The target is a MobA/VirD2-like nuclease domain-containing protein from Bacteroidales.

Target sequence, possibly a single domain of the protein: MIAKIIKGSGFRGVINYILDPRKGAELIDSSGVRTDCISHIAQSFIDQTELNPRVSKVVGHISLSFSAQDSSKLSNEWMGQIAREYMEKMGIKDTQYIIRRHFDKEHPHVHIAFNRIDNNGKTISDRNDRSQK

Starting nanobody, numbered sequentially along the chain: QVQLVESGGGLVQAGASLRLSCAASGSLSSIMIIAMGWYRQAPGKQRELVAAIFDVSGKTNYADSVKGRFTISRDRAKNMVYLQMNSLKPEDTAVYYCNFLYFRGTVLTDSWGQGTQVTVSS

Folding the sequences together gives this model.
Amino acid sequence: MIAKIIKGSGFRGVINYILDPRKGAELIDSSGVRTDCISHIAQSFIDQTELNPRVSKVVGHISLSFSAQDSSKLSNEWMGQIAREYMEKMGIKDTQYIIRRHFDKEHPHVHIAFNRIDNNGKTISDRNDRSQK
Amino acid sequence: QVQLVESGGGLVQAGASLRLSCAASGSLSSIMIIAMGWYRQAPGKQRELVAAIFDVSGKTNYADSVKGRFTISRDRAKNMVYLQMNSLKPEDTAVYYCNFLYFRGTVLTDSWGQGTQVTVSS
């Protein structure tokens, strides 16, 4: 599966999509956001965008699908660590994120929402974004 | 595919040490390595994780049975992974397999070595 990074301007839409209960989803990990309800997750992201109000495309969204080749490596703990390693290699660090596992497809997959405005008000570069290779 | 070759196995007495090495070759420039590890399989048993190391973070995971005795490490420049096995016990006897977990393009997959035998006599 492609790790697709999509830039956007509205957190409420992407958070509602990622957290849609019809997906049978589990929250694997989060950083820097309240997780008690969807509205508070979205507001946590929105509040951080105020650190750099000049940026219009503040939303990052990554979709990772895993092959079914090694189910022992597909635990939530392993998927979470793989997702964090992927973010590090793509330069996505020191920012808010959520990682949620979806079960609406045959293969295990996760969605990551992250703030392109990092914890210090800097914009996370999109120079490493690779849609296909 | 990535090809993996293990080395360093052998027959040793209980209490001895061995160091396993795994060399990766093949189409390495087109992959994003996520994790490397060692698994083992004793006769009549399922293959089990011994140790794993994540490429960027360096975070490690060890089977409880080897904690404090085995150390996994890697050389990122050479695409090598190592397992230092100290205080070996007869129950460590198994075929040891190297595994690399990586993205090739958009697909997360892994490759396995052929295995190296470790035999620990009492």

All structures and binding outcomes here are computed predictions, and none comes from an experiment.

## Candidate 1: L108D

Relative to the starting design, which is the current lead, L108D is predicted to bind far worse. Binder L108, in CDR3, rests against the target's F66 and I82. With aspartate there, no reliable bound structure emerges. The likely reason is that a charged group is costly to strip of water, and these hydrophobic neighbors offer nothing in return.

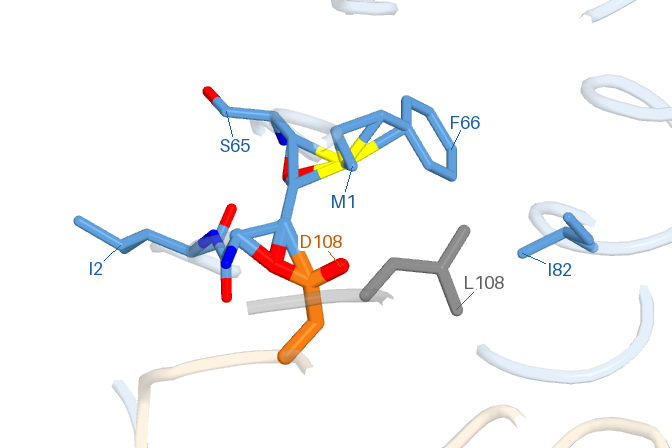
L108D near target F66 and I82, with the old side chain in gray, the new one in orange and target residues in blue. Only one of the repeated predictions is pictured each time, with dashes for its possible hydrogen bonds; the description keeps to bonds found in a majority of the models.

## Candidate 2: F54A + N99D

In the F54A + N99D variant, the binder's predicted hold on the target is much weaker. Binder F54, in CDR2, lies across W78, Q81, I82 and E85 of a target helix, while N99, in CDR3, only grazes target K73. The variant has no dependable placement. Losing the broad ring is the more obvious suspect, but this pair cannot separate the two edits.

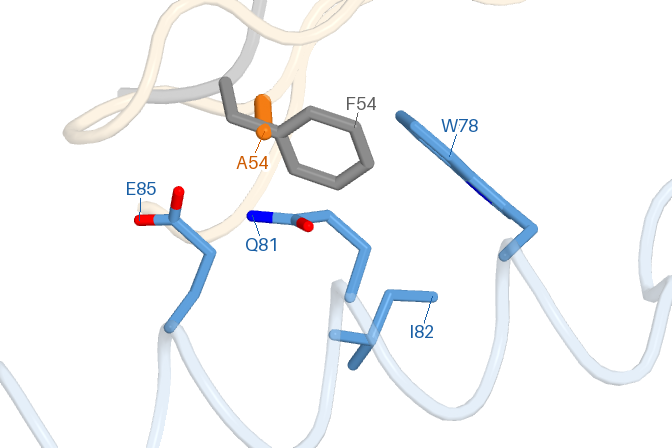
F54A beside target W78, Q81, I82 and E85.

## Candidate 3: V107A

V107A leaves the nanobody an equally good binder in the prediction. Valine and alanine at this CDR3 position both make only glancing contact with target M1, so trimming the side chain appears to give up little. The starting design remains the lead.

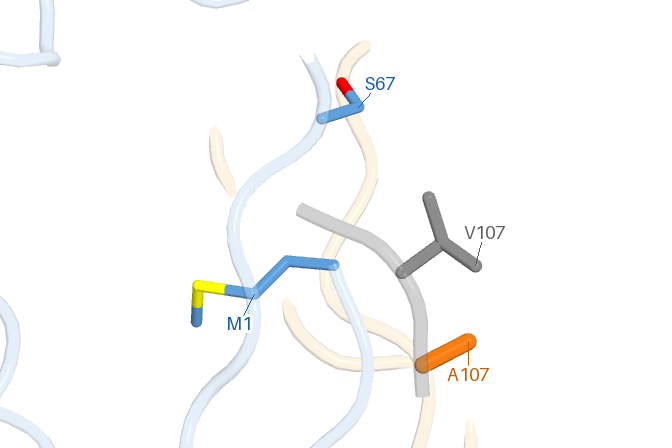
V107A with target M1 and S67.

## Candidate 4: F54N

In silico, the F54N variant's affinity falls far below that of the current lead. Binder position 54 now changes alone, and again the complex cannot be modelled with confidence. A small polar amide presumably cannot cover target W78 and I82 as the phenyl ring does. Both replacements tried here point to a need for a large hydrophobic side chain.

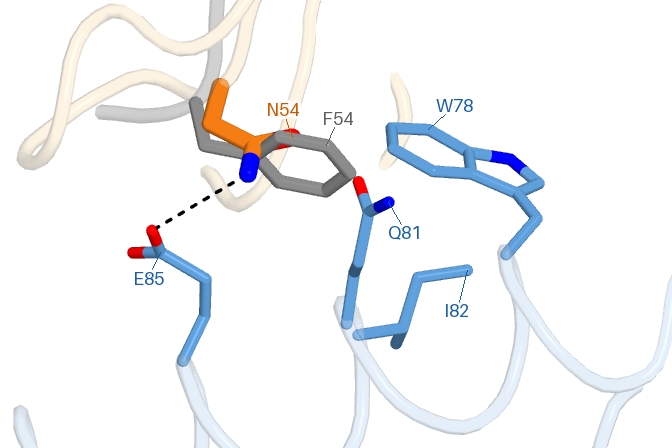
F54N against target W78, Q81, I82 and E85.

## Candidate 5: S57H

In the S57H variant, predicted recognition of the target is intact. Binder S57, in CDR2, hydrogen-bonds to target E85 through both backbone and side chain. Histidine keeps the backbone bond and exchanges the other for contact with target R84 and E88. The trade seems to be even, and the lead keeps serine.

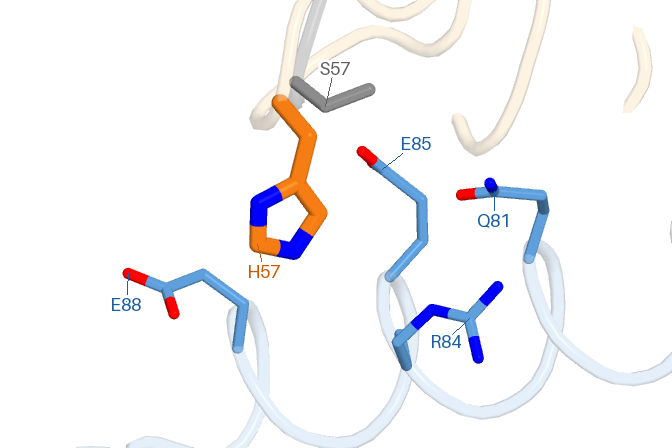
S57H among target Q81, R84, E85 and E88.

## Candidate 6: A52S

Against the target, the A52S variant is predicted to perform on par with the current lead. Binder A52, in CDR2, touches target W78, whereas serine has no lasting contact. Elsewhere, binder L101 reaches W78 and binder M32 reaches target M90, while the salt bridge from binder D110 to target K73 disappears. These changes may offset one another, and the edit is not kept.

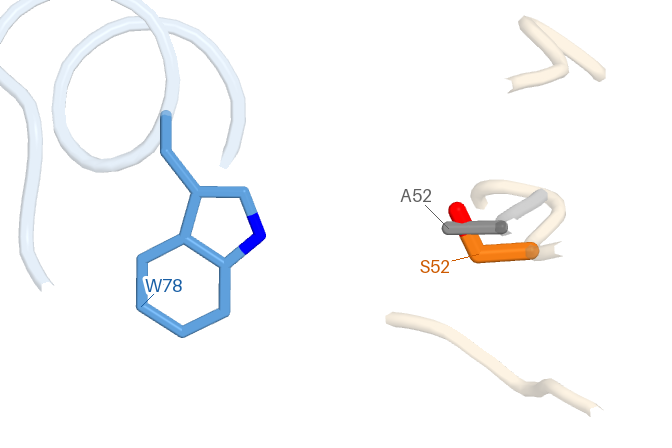
A52S next to target W78.

## Candidate 7: D110H

Relative to the current lead, D110H is expected to bind about the same. Binder D110, in CDR3, forms a salt bridge with target K73 but also sits near the like-charged target D70. Histidine gives up the bridge and hydrogen-bonds to D70, and binder M32 and T106 pick up target M90 and A3. Removing an attraction together with a repulsion plausibly changes little overall. Aspartate stays.

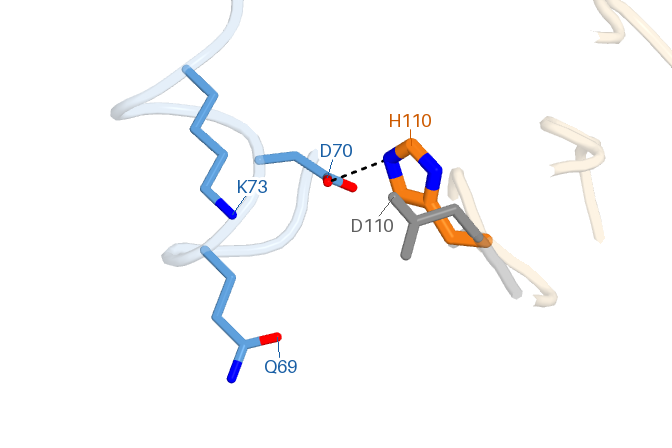
D110H near target Q69, D70 and K73.

## Candidate 8: D55T + F103Y

In the D55T + F103Y variant, the binder's computed hold on the target is far weaker. In the lead, CDR2 residue D55 forms a salt bridge with target K89, and CDR3 residue F103 leans on target Y86. One edit removes a charge and the other adds a hydroxyl to a contacting ring. No trustworthy complex results, and either edit could be responsible.

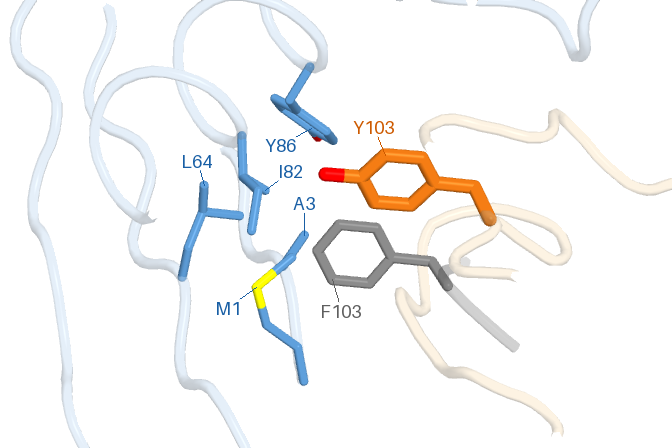
F103Y with target M1, A3, L64, I82 and Y86.

## Candidate 9: V56L

V56L makes the nanobody a stronger binder in the prediction. Binder V56, in CDR2, has a backbone hydrogen bond to target E85 and lies against target E88 and K89. Leucine preserves these and also presses against E85, while binder M32 gains target M90. Charged side chains have nonpolar stems, which the longer leucine probably covers more fully. This variant becomes the current lead.

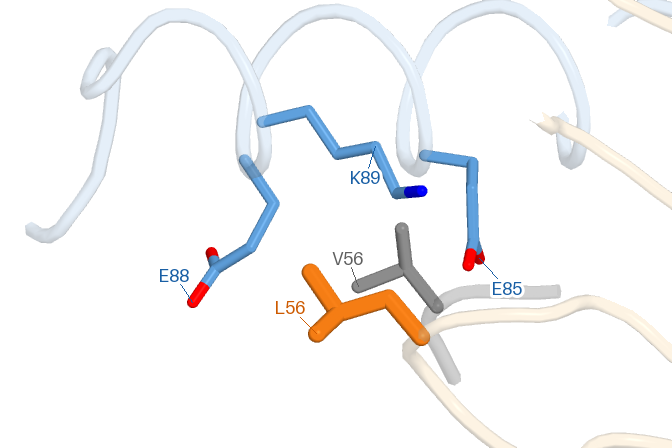
V56L beside target E85, E88 and K89.

## Candidate 10: I34L

The I34L variant's computed affinity declines steeply relative to the current lead. Binder I34, in CDR1, fits against target I82 and E85, but with leucine the binding arrangement becomes uncertain. The two side chains have the same size and similar hydrophobicity, so shape is the likely issue: isoleucine branches closer to the backbone.

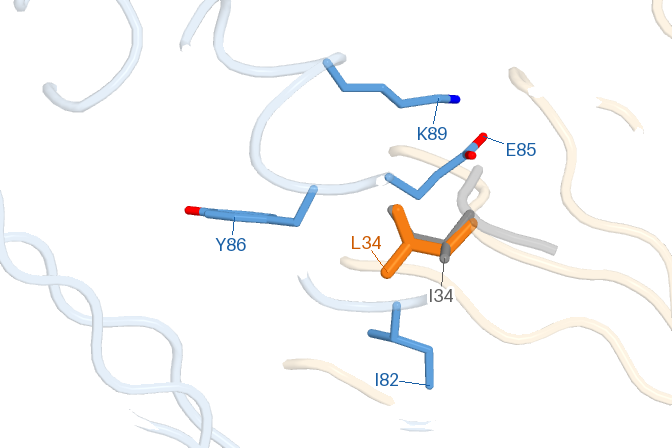
I34L near target I82, E85, Y86 and K89.

## Candidate 11: F103Y

In the F103Y variant, modelled recognition of the target is much poorer. In the current lead, binder F103 contacts target A3 and Y86. Tyrosine keeps Y86 but meets M1 instead of A3. Nearby, binder G105 loses its backbone hydrogen bond to target Q132, and binder T106 loses both its backbone pairing with A3 and its contact with Q132.

The added hydroxyl seems to be hard to accommodate without displacing CDR3. This edit could account for candidate 8, so the effect of D55T remains unknown.

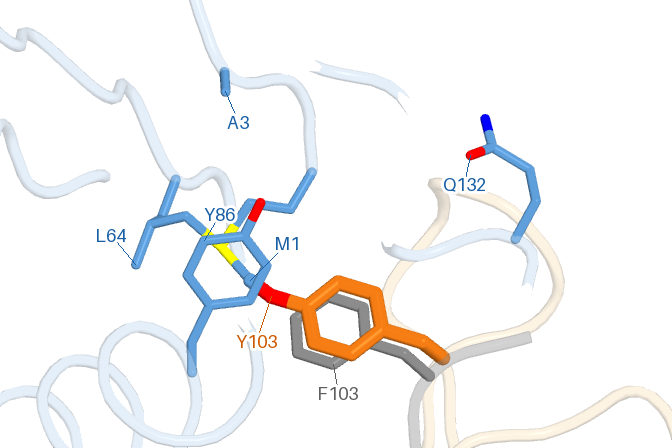
F103Y among target M1, A3, L64, Y86 and Q132.

## Candidate 12: A35V

Against the target, the A35V variant is predicted to perform better than the current lead. Binder A35, in CDR1, has no persistent contact, whereas valine reaches target W78, and the binder settles in a shifted position. Binder N61 now meets W78 too, F103 meets target I82, and T106 meets target L64. In exchange, binder I34 and L56 lose side-chain contact with target E85, and L101 leaves I82.

Valine probably fills a gap beside the tryptophan, though the repositioning may contribute as well. The new lead carries A35V + V56L.

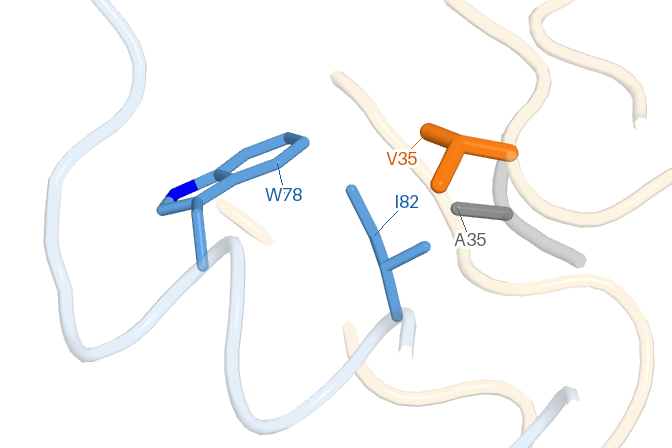
A35V with target W78 and I82.

## Candidate 13: M32T

Relative to the current lead, M32T is predicted to bind worse. Binder M32, in CDR1, stretches across target Y86, K89 and M90, while threonine retains only K89. Binder I34 picks up Y86, but binder L108 and D110 lose their links to target A68. A short polar side chain apparently lacks the reach to cover this largely hydrophobic patch.

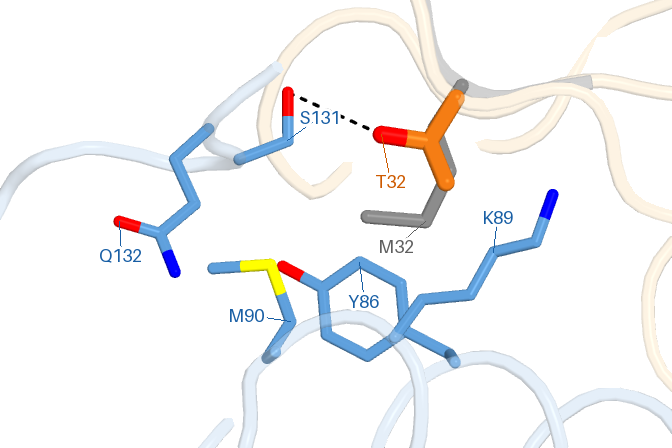
M32T beside target Y86, K89 and M90.

## Candidate 14: L56S

In the L56S variant, the binder's predicted grip on the target is much weaker. Serine keeps the backbone hydrogen bond to target E85 but abandons leucine's contacts with target E88 and K89. In CDR3, L101 regains target I82, but T106, V107 and L108 lose interactions with target L64, S65 and S67, respectively. Read with V56L, this suggests that side-chain bulk at position 56 matters in addition to the backbone bond.

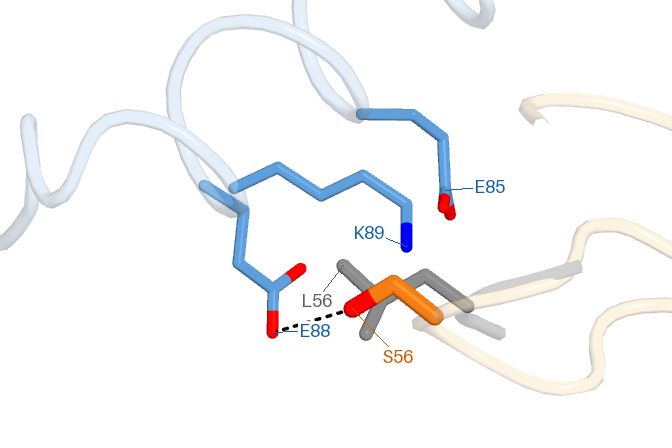
L56S near target E85, E88 and K89.

## Candidate 15: I31V + V35A

I31V + V35A leaves the nanobody a far weaker binder in the prediction. In CDR1, shortening I31 removes a marginal contact with target Q132, and restoring A35 removes the contact with target W78. The binder shifts again. Its I34 and D55 make new contacts on the target helix, but N61, F103 and T106 lose those gained in candidate 12. That reversal supports the value of V35, although I31V may share in the decline.

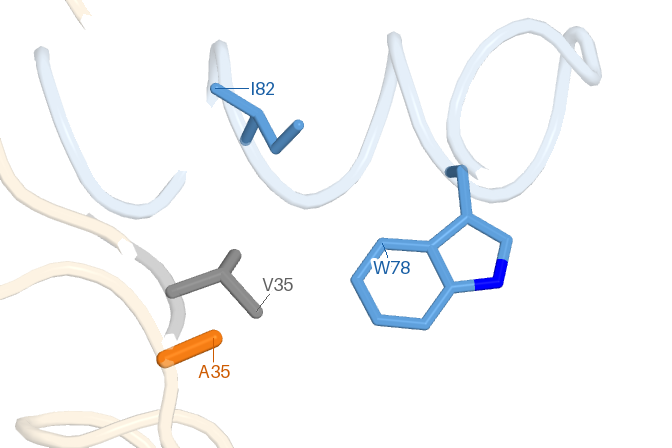
V35A next to target W78 and I82.

## Candidate 16: L108Q

In silico, the L108Q variant's affinity drops below that of the current lead. By now, binder L108 pairs its backbone with target S65, S67 and A68, while its side chain touches target F66 and I82. Glutamine keeps the S65 pairing and F66 contact and hydrogen-bonds to the S67 backbone, but loses I82 and the backbone pairing with S67 and A68.

New contacts from binder I34, F103 and G105 do not appear to compensate. As with aspartate, a polar group seems ill-suited here. The neutral amide costs less, though it is tested on a different lead.

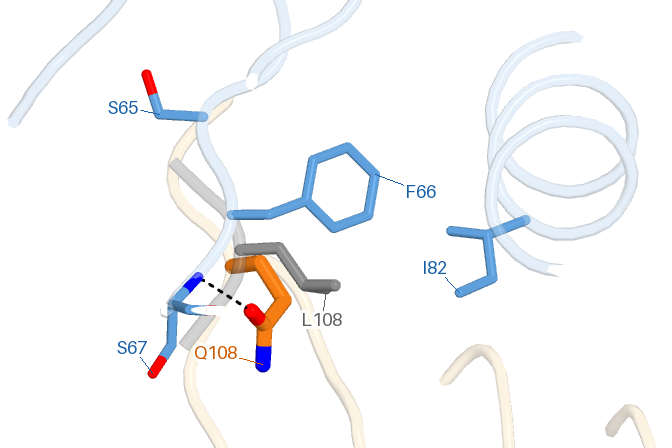
L108Q with target S65, F66, S67 and I82.

## Candidate 17: L56Y + F103A

In the L56Y + F103A variant, predicted recognition of the target is better. Binder Y56 keeps the backbone bond to target E85 and the contacts with target E88 and K89, and adds a hydrogen bond to E88. Binder A103 still touches target Y86 but gives up the ring's contacts with target L64 and I82.

Binder I34 gains target Y86, V35 gains target K73, and framework Y39 hydrogen-bonds to target D70, while T106, V107 and L108 shed contacts with target L64, S65 and I82. Tyrosine may supply both coverage and a polar partner, and alanine may let CDR3 resettle, but neither edit is tested alone. Both are kept.

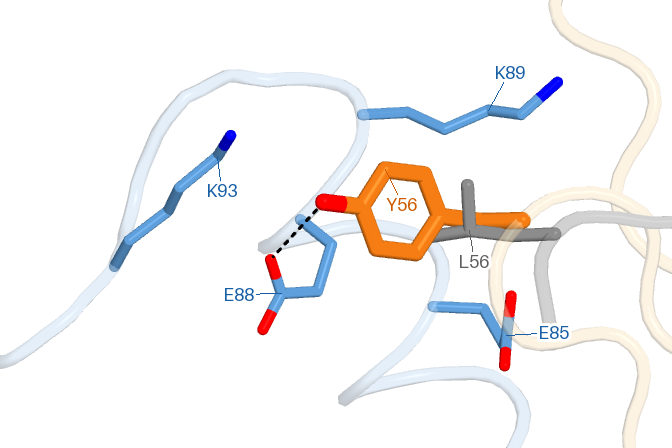
L56Y beside target E85, E88, K89 and K93.

## What the predictions favor

The best design overall is candidate 17, which differs from the start by A35V + V56Y + F103A. It has a confidently modelled interface and is predicted to bind far better than the starting nanobody.

Final sequence: QVQLVESGGGLVQAGASLRLSCAASGSLSSIMIIVMGWYRQAPGKQRELVAAIFDYSGKTNYADSVKGRFTISRDRAKNMVYLQMNSLKPEDTAVYYCNFLYARGTVLTDSWGQGTQVTVSS

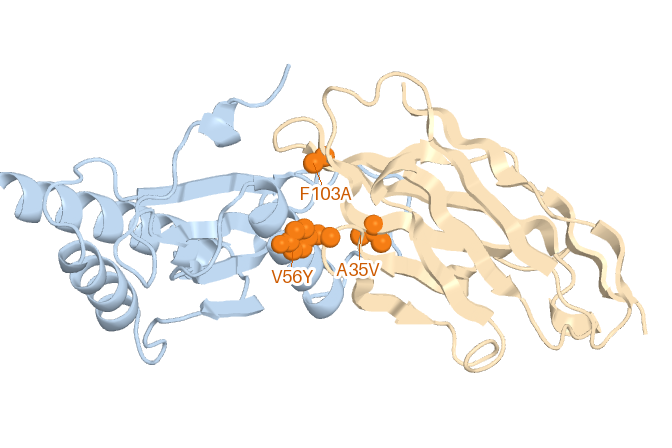
The final complex, with the target in pale blue, the binder in pale orange and side chains that differ from the start as orange spheres.

The predictions favor well-fitted hydrophobic coverage of the target helix running from W78 to M90. On the binder, that means a large ring at 54, valine at 35 beside target W78, isoleucine at 34 against target I82, and a long nonpolar side chain at 32 over target Y86 and M90. Position 56 favors bulk across target E88 and K89, from leucine or, together with A103, tyrosine. Hydrogen bonds to target E85 and the salt bridge from binder D55 to target K89 persist, although their individual worth is not established.

In CDR3, the predictions favor leucine at 108 against target L64 and F66, with backbone pairing along target S65 to A68. Binder positions 52, 57, 107 and 110 tolerate the substitutions tried on the starting design, without gain. The changes to avoid are small or polar replacements at 32 and 54, serine at 56, polar or charged groups at 108, leucine at 34 and tyrosine at 103.